# An Antibody Fv Against an AraC-like DNA-Binding Protein

## The starting design and how it sits

The target was a bacterial AraC-like DNA-binding protein, a member of a family that grips DNA through helix-turn-helix motifs. The binder was an antibody Fv, with a heavy chain (HC) and a light chain (LC). The structures and binding outcomes described here were all computed, and none has been measured. Residues are numbered sequentially along each chain shown, not by an antibody numbering scheme.

Target sequence: MLRLIEADLDRDLSLAVLADESGYSRSHFLRMFRSATGFTPHQYLVFRRIEKAKSLMKNSKATLVEIALDCGFSSHAHFTRVFQRTLNVAPSYFRRHL

Starting design: VH: QVQLVQSGAEVKKPGASVKVSCKASGYTFTDYWMNWVRQAPGQGLEWIGVIWPYLSRSWLDQKFKDRVTITVDKSTSTAYMELSSLRSEDTAVYYCAREDEEKEALDYWGQGTLVTVSS VL: EIVLTQSPATLSLSPGERATLSCRASESVTDSGNNKLNWFQQKPGQPPKLLIHAASKLASGVPSRFSGSGSGTDFTLTISSLEPEDFAVYFCQQFGSDTFTFGGGTKVEIK

Here is the predicted structure of the unmutated complex.
């Protein structure tokens, strides 16, 4: 386990770096990661960001813009799209109905 | 080496349905979103909808909500778009396009599938 | 829905000239300092090709003669010195909302 997937790198570059650091091919690293976690590295990152966002919505007064950036999304719009496609509800609606 | 290869041209009558396929290769199919976009002859581009293959969950433009179904087959890395109740104004080239959600961009496109609806 | 208006509709120029293409959005497509606007090139019989994302970031393999700028509602694509292969249709696309919309395009044609 080398650098964690938390780095803000291009998706293809991040995979190549992680594979090289582990000494495995890209495809072999993907299989190992999926076997160990049940996710690809990208899927893992997306779901982790969304779970952090849900926690911040419950446990703070931070705005949705602030939450988006703190969770590693590039913008409120980026966060909103990923949140909606992951949970099938808008972030504002989700927070209002906590 | 990213490639999106679409099914061949189709000629249909009004009222029929068409199902266009888009086979992806050269990347992890479930990590990118797949969009469908069409272009009528001599016209601009019109977004139809998107699917996230990992969740098999799709979102459609309101205009297409009742006539389009977007699906995937993860085992063959293939996306499908089915358009029903065809009309002559549905004559267009239909494209699949991969979305990189972090770049917020449609970075690779299929070659297009001409669907002709003639009475 | 966000409407994108491109101008001019046609730009007639010679190789070596500078091309300046405009895209105006009906409402701001800038969010948290990020410009949600892309540029595409399309040649006859071909799919669109991504040139610029986030208003100003060149896509992989795109020559440096292409550049994008702007924010809010006003965006510009510039080709510093036209090459023969640059005569094509260019259009902008936004995703400042849940749906994508495209501009009507600017045709850059040889004078």
């Amino acid at each position: 386990m080398l650098r964690l997937i938390e780095a803000d790198l291009d998706r293809d570059l991040s995979l190549a770096v992680l594979a090289d650091e582990s000494g495995y091919s890209r495809s072999h690293f993907l299989r190992m990661f999926r076997s160990a976690t049940g996710f690809t590295p990208h899927q893992y990152l997306v779901f982790r960001r969304i779970e952090k966002a849900k926690s911040l919505m419950k446990n703070s007064k931070a705005t949705l813009v602030e939450i988006a950036l703190d969770c590693g999304f590039s913008s409120h719009a980026h966060f909103t799209r990923v949140f909606q496609r992951t949970l099938n509800v808008a972030p504002s609606y989700f927070r209002r109905h906590l | 080496q990213v490639q999106l290869v679409q099914s061949g041209a189709e000629v249909k009558k009004p009222g029929a349905s068409v199902k266009v396929s888009c086979k992806a290769s050269g990347y992890t199919f479930t990590d990118y979103w797949m969009n469908w976009v069409r272009q009528a002859p001599g016209q601009g581009l019109e977004w139809i909808g998107v699917i996230w293959p990992y969740l098999s969950r799709s979102w459609l433009d309101q205009k297409f909500k009742d006539r389009v179904t977007i699906t995937v087959d993860k085992s063959t890395s293939t996306a499908y778009m089915e358009l029903s109740s065809l009309r002559s104004e549905d004559t267009a080239v239909y494209y699949c396009a991969r979305e990189d959600e972090e770049k917020e961009a449609l970075d690779y496109w299929g070659q297009g599938t001409l669907v002709t609806v003639s009475s | 829905e966000i409407v994108l208006t491109q101008s001019p509709a046609t730009l007639s120029l010679s190789p070596g000239e500078r091309a300046t293409l405009s895209c105006r959005a009906s409402e701001s497509v800038t969010d948290s300092g990020n410009n949600k606007l892309n540029w595409f090139q399309q040649k006859p019989g071909q799919p669109p090709k991504l040139l610029i994302h986030a208003a100003s970031k060149l896509a992989s393999g795109v020559p440096s003669r292409f550049s994008g700028s702007g924010s809010g509602t006003d965006f510009t694509l510039t080709i510093s010195s036209l090459e023969p292969e640059d005569f094509a249709v260019y259009f902008c696309q936004q995703f400042g909302s849940d749906t994508f919309t495209f501009g009507g395009g600017t045709k850059v044609e040889i004078k």

The modelled site was rich in positive charge, with target Arg11, Arg49, Arg81 and Arg85 all within reach. The heavy chain answered with acids in CDR-H3: Glu99 formed salt bridges with Arg81 and Arg85, Asp100 with Arg11, Glu102 with Arg49, and Glu104 with Arg81. Glu101 hydrogen-bonded to His42 and His78.

Around these acids, HC Trp33, Val50, Trp52 and Trp59 rested against Arg85, while Tyr54 in CDR-H2 met Phe39, Gln43 and Phe47. HC Arg57 hydrogen-bonded to the backbone of Arg85 and Thr86. The light chain touched the target mainly through CDR-L1, where Asp31, Ser32, Asn34 and Lys36 lay near the loop at Ser74 and Ser75. This design was the first lead.

## HC W33Y + LC D98Y

Per the model, binding after HC W33Y + LC D98Y moved sharply downward relative to the current lead, which was kept. HC Trp33, in CDR-H1, had covered target Arg81, Val82 and Arg85; LC Asp98, in CDR-L3, had made only marginal contact. The variant could not be placed with confidence. Tyrosine is smaller than tryptophan, so lost coverage may have contributed, but the two mutations were not separated.

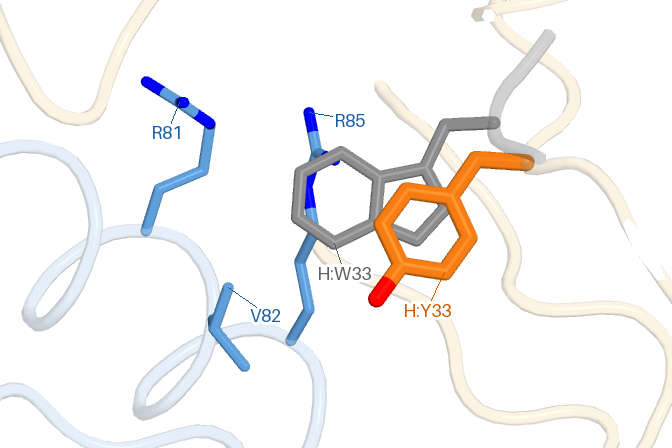
Close-up of HC W33Y with target Arg81, Val82 and Arg85; the old side chain is gray, the new one orange and the target's residues blue. Throughout, dashed lines are the polar contacts of just the one model drawn; only those that persist from model to model count as bonds in the text.

## HC Y54F + HC K103E

When HC Y54F + HC K103E went into the binder, predicted affinity for the target held about level, and the current lead stayed. Phe54 still lay against target Phe39 and Gln43, though its contact with Phe47 was lost. Position 103, in CDR-H3, had no steady target contact with either residue. Elsewhere, HC Arg57 lost its hydrogen bond to the backbone of Arg85, while HC Trp52 gained contact with Val46. The likely reading is that position 54 needs an aromatic ring more than a hydroxyl.

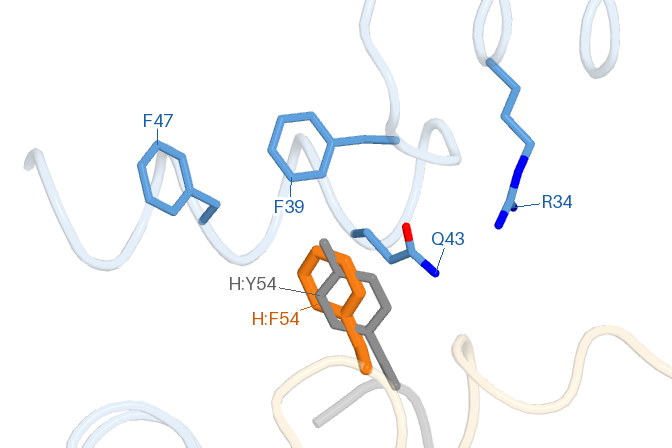
Close-up of HC Y54F with target Arg34, Phe39, Gln43 and Phe47.

## HC Y32E + HC L55I

Applied to the current lead, HC Y32E + HC L55I was predicted to disfavor binding strongly, so the lead was unchanged. HC Tyr32, in CDR-H1, had rested on target Arg11, and HC Leu55, in CDR-H2, had lightly touched Phe47, Arg85 and Thr86. No reliable placement emerged for the variant. An acid near Arg11 might look attractive on charge alone, and isoleucine is close to leucine in character, so the contacts do not explain the size of the loss.

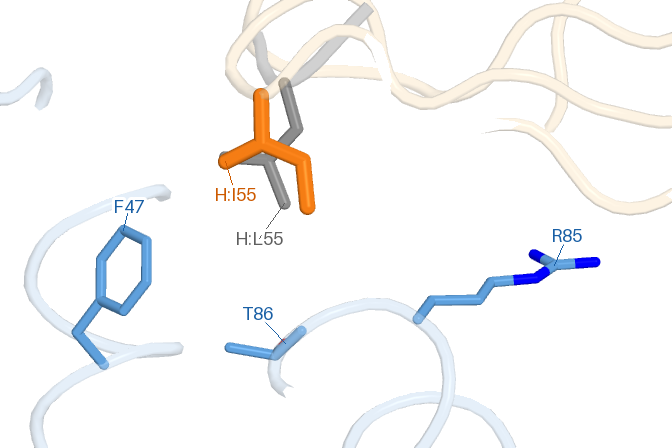
Close-up of HC L55I with target Phe47, Arg85 and Thr86.

## HC D31Q + HC E99P

The predicted verdict on HC D31Q + HC E99P was greatly reduced binding, and the current lead was retained. HC Asp31, in CDR-H1, had hydrogen-bonded to target Thr40 and lain against His42. HC Glu99 had held salt bridges with Arg81 and Arg85. The variant's pose was too uncertain to interpret. Proline carries no charge and cannot form those salt bridges, a probable part of the loss, although D31Q was changed at the same time.

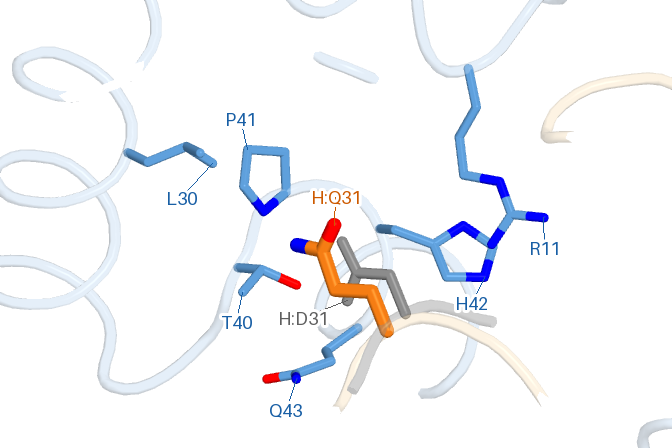
Close-up of HC D31Q, with the variant laid onto the earlier design's pose, and target Arg11, Leu30, Thr40, Pro41, His42 and Gln43.

## HC Y54F + HC R57N

With HC Y54F + HC R57N made, the binder was expected to bind the target far better, and this variant became the current lead, carrying both mutations forward. Phe54 kept its contacts with target Phe39 and Gln43. Asn57 kept the hydrogen bonds to the backbone of Arg85 and Thr86 and the contact with Asn88, and it also lay against Arg85. HC Trp59 gained contact with Gln84.

Since Y54F had been part of a roughly neutral pair, R57N probably mattered most, though it was never tested alone. One plausible reason is that asparagine kept the polar contacts without placing another positive charge beside Arg85.

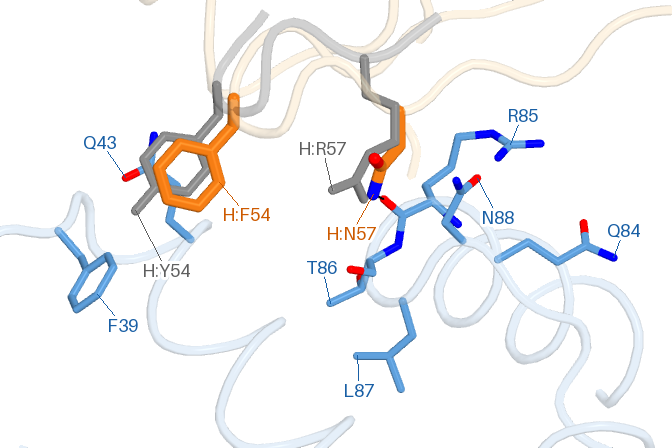
Close-up of HC R57N and HC Y54F with target Phe39, Gln43, Gln84, Arg85, Thr86, Leu87 and Asn88.

## LC S97E + LC D98T

Summed up in a word, the prediction for LC S97E + LC D98T was neutral, and the current lead stayed. Both positions are in CDR-L3. LC Ser97 had made a backbone hydrogen bond to target Arg81; Glu97 instead hydrogen-bonded to His76 and lay against Ala77 and Thr80. Position 98 made only fleeting contact before and after. The new contacts may simply have offset the lost one.

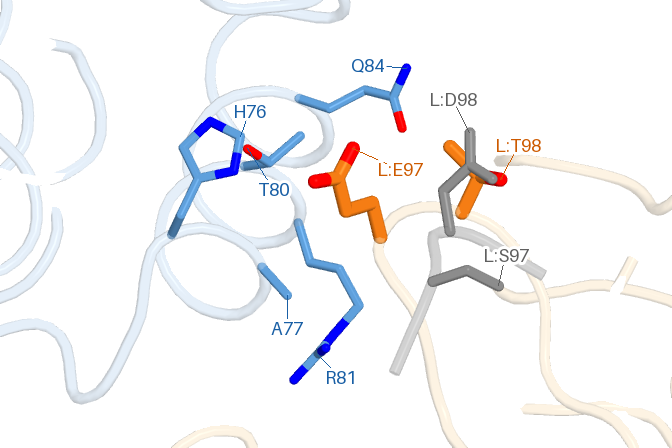
Close-up of LC S97E and LC D98T, with the old binder laid onto the new pose, and target His76, Ala77, Thr80, Arg81 and Gln84.

## HC T30Q + HC E101N

Per the model, binding after HC T30Q + HC E101N moved far downward relative to the current lead, which was kept. HC Thr30, in CDR-H1, had hydrogen-bonded to target Gln43, whereas Gln30 only grazed it. HC Glu101 had reached His78 through both its side chain and its backbone and had rested on Val82; Asn101 kept only the backbone hydrogen bond. Either lost side-chain contact could have contributed.

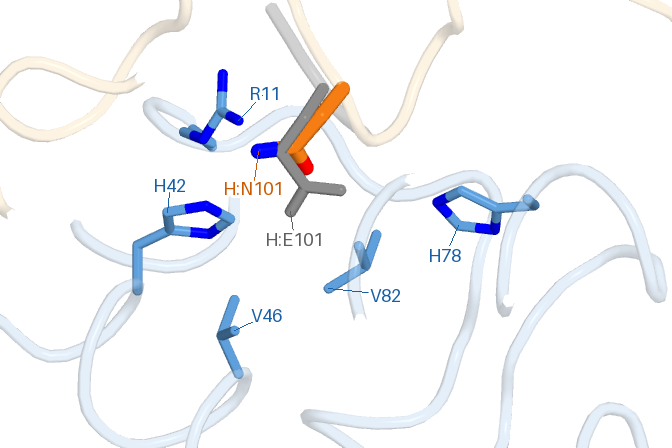
Close-up of HC E101N with target Arg11, His42, Val46, His78 and Val82.

## HC V50Q + HC E104H

When HC V50Q + HC E104H went into the binder, predicted affinity for the target fell steeply, leaving the current lead in place. HC Val50, in CDR-H2, had lain against target Arg85, and HC Glu104 had touched His78 while forming a salt bridge with Arg81. The model found no dependable pose for the variant. Histidine lacks glutamate's negative charge, so losing the partner for Arg81 is a reasonable suspect, but V50Q may have contributed too.

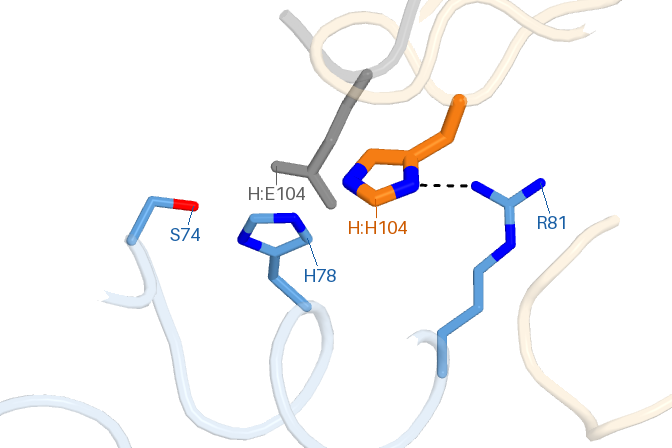
Close-up of HC E104H with target Ser74, His78 and Arg81.

## HC E101D + LC F100L

Applied to the current lead, HC E101D + LC F100L was predicted to favor binding by a plain margin. It became the new lead, with both mutations carried forward. Asp101 formed a salt bridge with target Arg11 and a hydrogen bond to His42, while keeping the backbone hydrogen bond to His78. LC Leu100, in CDR-L3, touched Arg81 less than Phe100 had. HC Glu102 also regained a salt bridge with Arg49. The added charge pairing probably helped, and the aspartate is the likelier source of the gain, though the pair was not split.

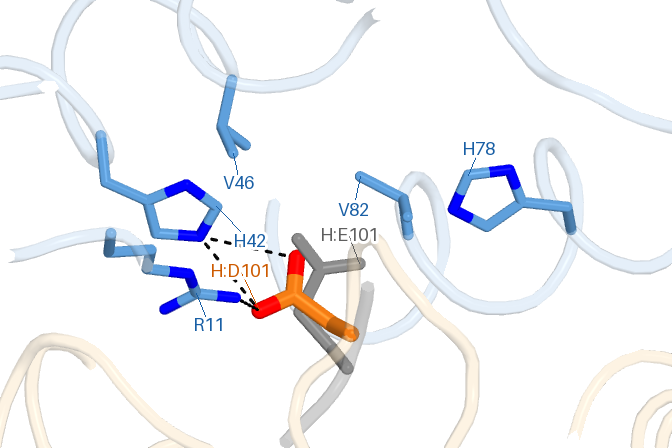
Close-up of HC E101D with target Arg11, His42, Val46, His78 and Val82.

## HC T30K + HC N57Y

The predicted verdict on HC T30K + HC N57Y was greatly reduced binding, and the current lead stayed. Lys30 gave up the hydrogen bonds to target Gln43 and sat near Arg49, a like charge. Tyr57 lost the hydrogen bonds to Arg85 and Thr86 and rested on Ala19 instead, as the whole pose shifted. Bulk at 57 and repulsion at 30 are both plausible causes.

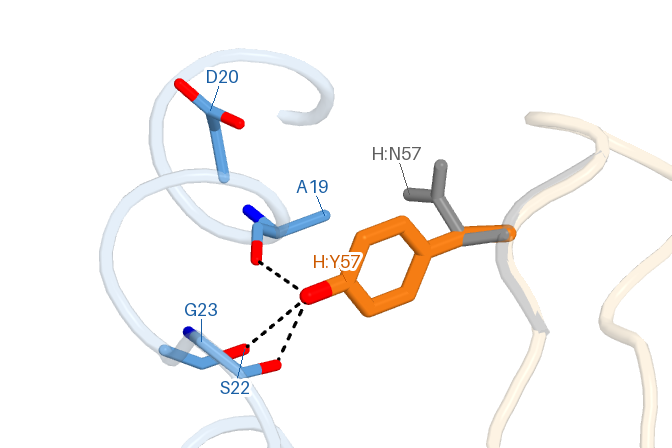
Close-up of HC N57Y, with the old binder laid onto the new pose, and target Ala19, Asp20, Ser22 and Gly23.

## HC S58A + HC E99N

With HC S58A + HC E99N made, the binder was expected to bind the target far worse, so the current lead was kept. HC Ser58, in CDR-H2, had made only slight contact with target Arg85 and Asn88, and Ala58 did little more. HC Glu99 had formed a salt bridge with Arg81; Asn99 held no steady contact. Losing that negative charge is the more likely cause.

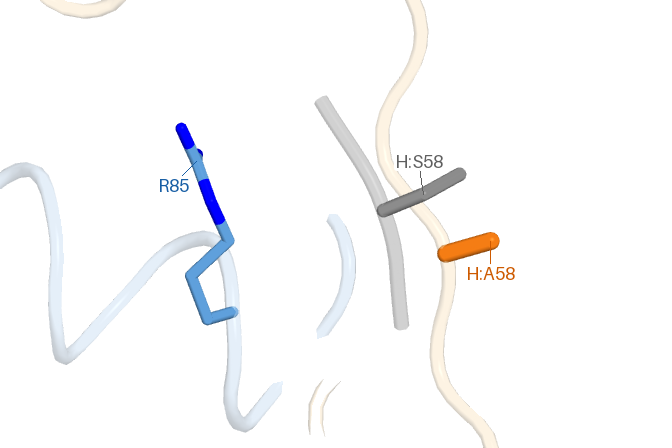
Close-up of HC S58A with target Arg85.

## HC D100E + HC E102T

Summed up in a word, the prediction for HC D100E + HC E102T was worse, by a plain margin, and the current lead stayed. HC Asp100 had paired with target Arg11, but Glu100, although also an acid, found no steady partner. HC Glu102 had formed a salt bridge with Arg49 and rested on His42; uncharged Thr102 barely reached His42 and His78. The loss of two salt bridges probably accounts for much of the decline.

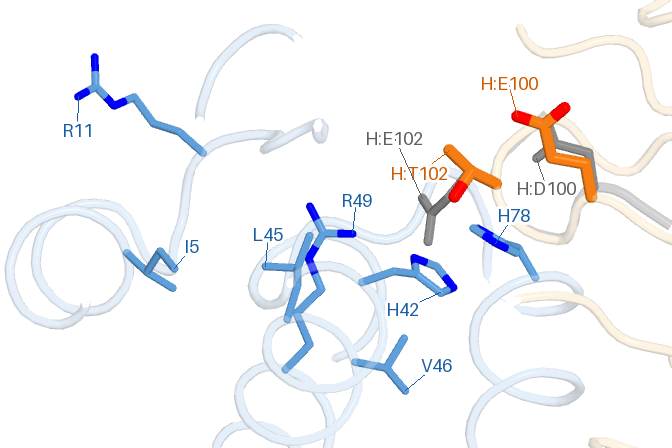
Close-up of HC E102T and HC D100E with target Ile5, Arg11, His42, Leu45, Val46, Arg49 and His78.

## HC F54R + LC L100A

Per the model, binding after HC F54R + LC L100A moved far downward relative to the current lead, which remained. HC Phe54 had lain against target Phe39, Gln43 and Phe47, while LC Leu100 had only brushed Arg81. The variant gave no trustworthy pose. A charged arginine probably suits the neighborhood of two phenylalanines poorly, though L100A was changed alongside it.

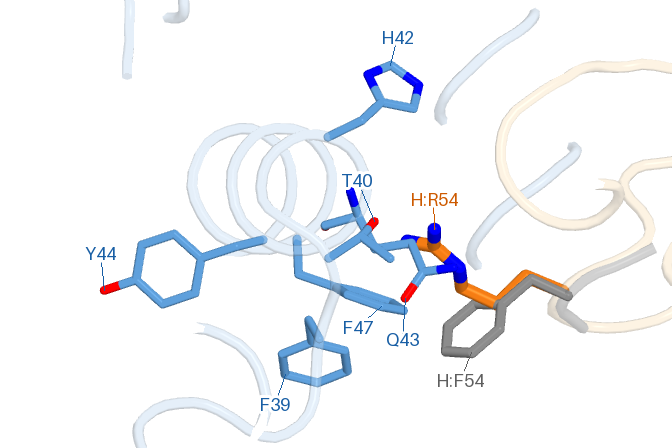
Close-up of HC F54R, with the variant laid onto the earlier design's pose, and target Phe39, Thr40, His42, Gln43, Tyr44 and Phe47.

## HC F54L + HC L55S

When HC F54L + HC L55S went into the binder, predicted affinity for the target fell by a large margin, and the current lead was kept. HC Leu55 had by then settled against target Phe47 and Thr86, next to the contacts of Phe54. Again the modelled placement was unreliable. Leucine is not aromatic and serine is small and polar, so the pair probably weakened the greasy contact around Phe47.

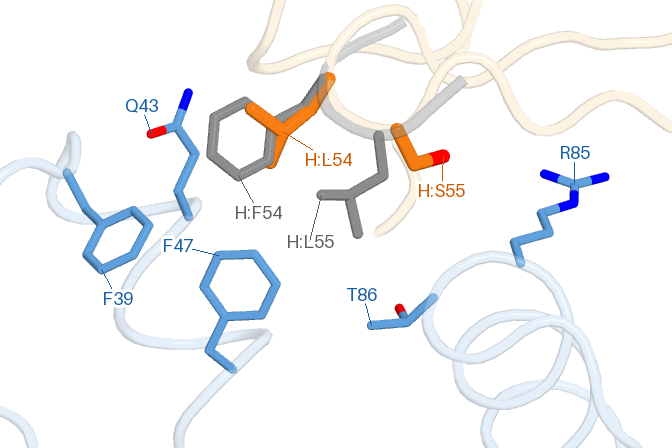
Close-up of HC F54L and HC L55S with target Phe39, Gln43, Phe47, Arg85 and Thr86.

## HC N57E + LC G96I

Applied to the current lead, HC N57E + LC G96I was predicted to disfavor binding strongly, so the lead did not change. Glu57 held no steady target contact, losing the hydrogen bonds to Arg85 and Thr86, and the binder settled in a different pose. LC Gly96, in CDR-L3, had only skimmed Ala77. An acid near Arg85 might have seemed favorable, so charge alone does not explain this result.

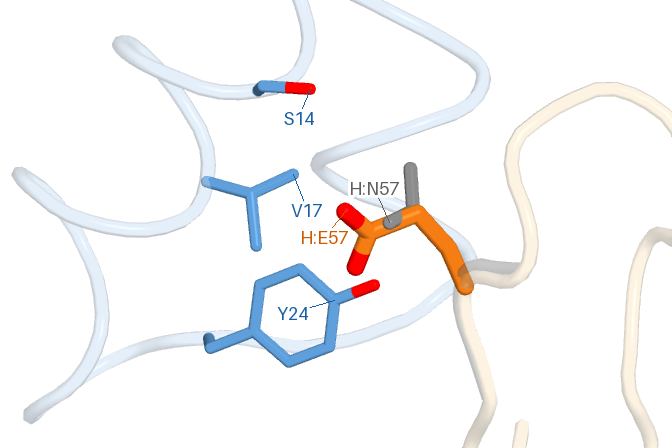
Close-up of HC N57E, with the old binder laid onto the new pose, and target Ser14, Val17 and Tyr24.

## HC N57I + HC E102D

The predicted verdict on HC N57I + HC E102D was greatly reduced binding, and the current lead stood. Ile57, which has no polar side-chain group, lost the hydrogen bonds to target Arg85 and Thr86 and rested on Ala19. Asp102 gave up the salt bridge with Arg49 and hydrogen-bonded to Gln43 instead. The pose was again different, so either mutation could have been responsible.

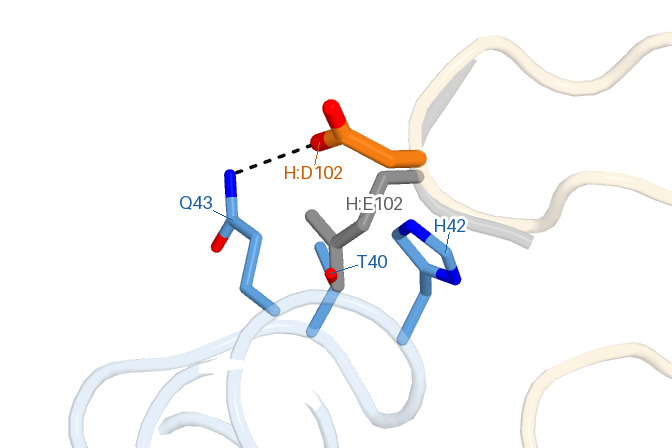
Close-up of HC E102D, with the old binder laid onto the new pose, and target Thr40, His42 and Gln43.

## The final design

The best design overall was the lead established by HC E101D + LC F100L. It differed from the start by HC Y54F, HC R57N, HC E101D and LC F100L, and was predicted to bind far better than the starting design.

Final design: VH: QVQLVQSGAEVKKPGASVKVSCKASGYTFTDYWMNWVRQAPGQGLEWIGVIWPFLSNSWLDQKFKDRVTITVDKSTSTAYMELSSLRSEDTAVYYCAREDDEKEALDYWGQGTLVTVSS VL: EIVLTQSPATLSLSPGERATLSCRASESVTDSGNNKLNWFQQKPGQPPKLLIHAASKLASGVPSRFSGSGSGTDFTLTISSLEPEDFAVYFCQQFGSDTLTFGGGTKVEIK

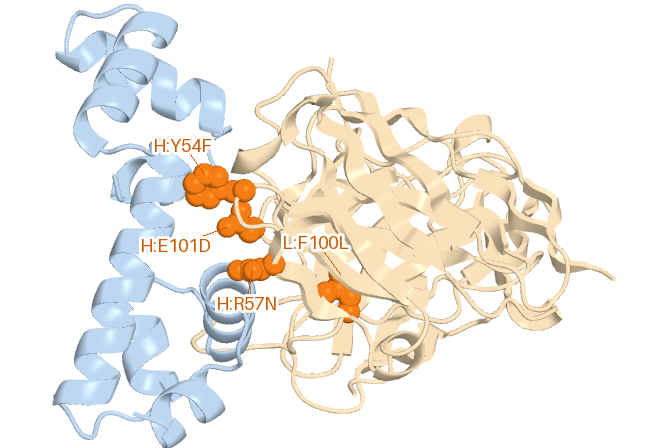
The whole final complex, with the target in pale blue, the binder in pale orange, and the side chains that differ from the start as orange spheres.

## What this target wants from a binder

The predictions favor a heavy chain that meets the target's arginines with well-placed acids. In CDR-H3, Glu99 and Glu104 served Arg81, Asp100 and Asp101 served Arg11, and Glu102 served Arg49. Every variant that removed one of these charges was predicted to do worse, though always with a second mutation present. Length seemed to matter as well: aspartate appeared in the better variant at 101, while glutamate at 100 lost its partner.

CDR-H2 called for two different characters. Position 54 accepted tyrosine or phenylalanine beside Phe39 and Gln43, while the pairs containing arginine or leucine failed. Position 57 favored asparagine, a small, neutral, polar residue that hydrogen-bonded to the backbone of Arg85 and Thr86. The pairs that put tyrosine, glutamate or isoleucine there all lost those bonds and changed the pose.

In CDR-H1, the predictions favor keeping Trp33 over Arg81, Val82 and Arg85, and Thr30 beside Gln43, with less certainty because neither was tested alone. The tips of CDR-L3 looked more forgiving, since LC S97E + LC D98T changed little. What to avoid, on this evidence, is neutralizing the CDR-H3 acids, losing the aromatic ring at 54, or replacing the asparagine at 57.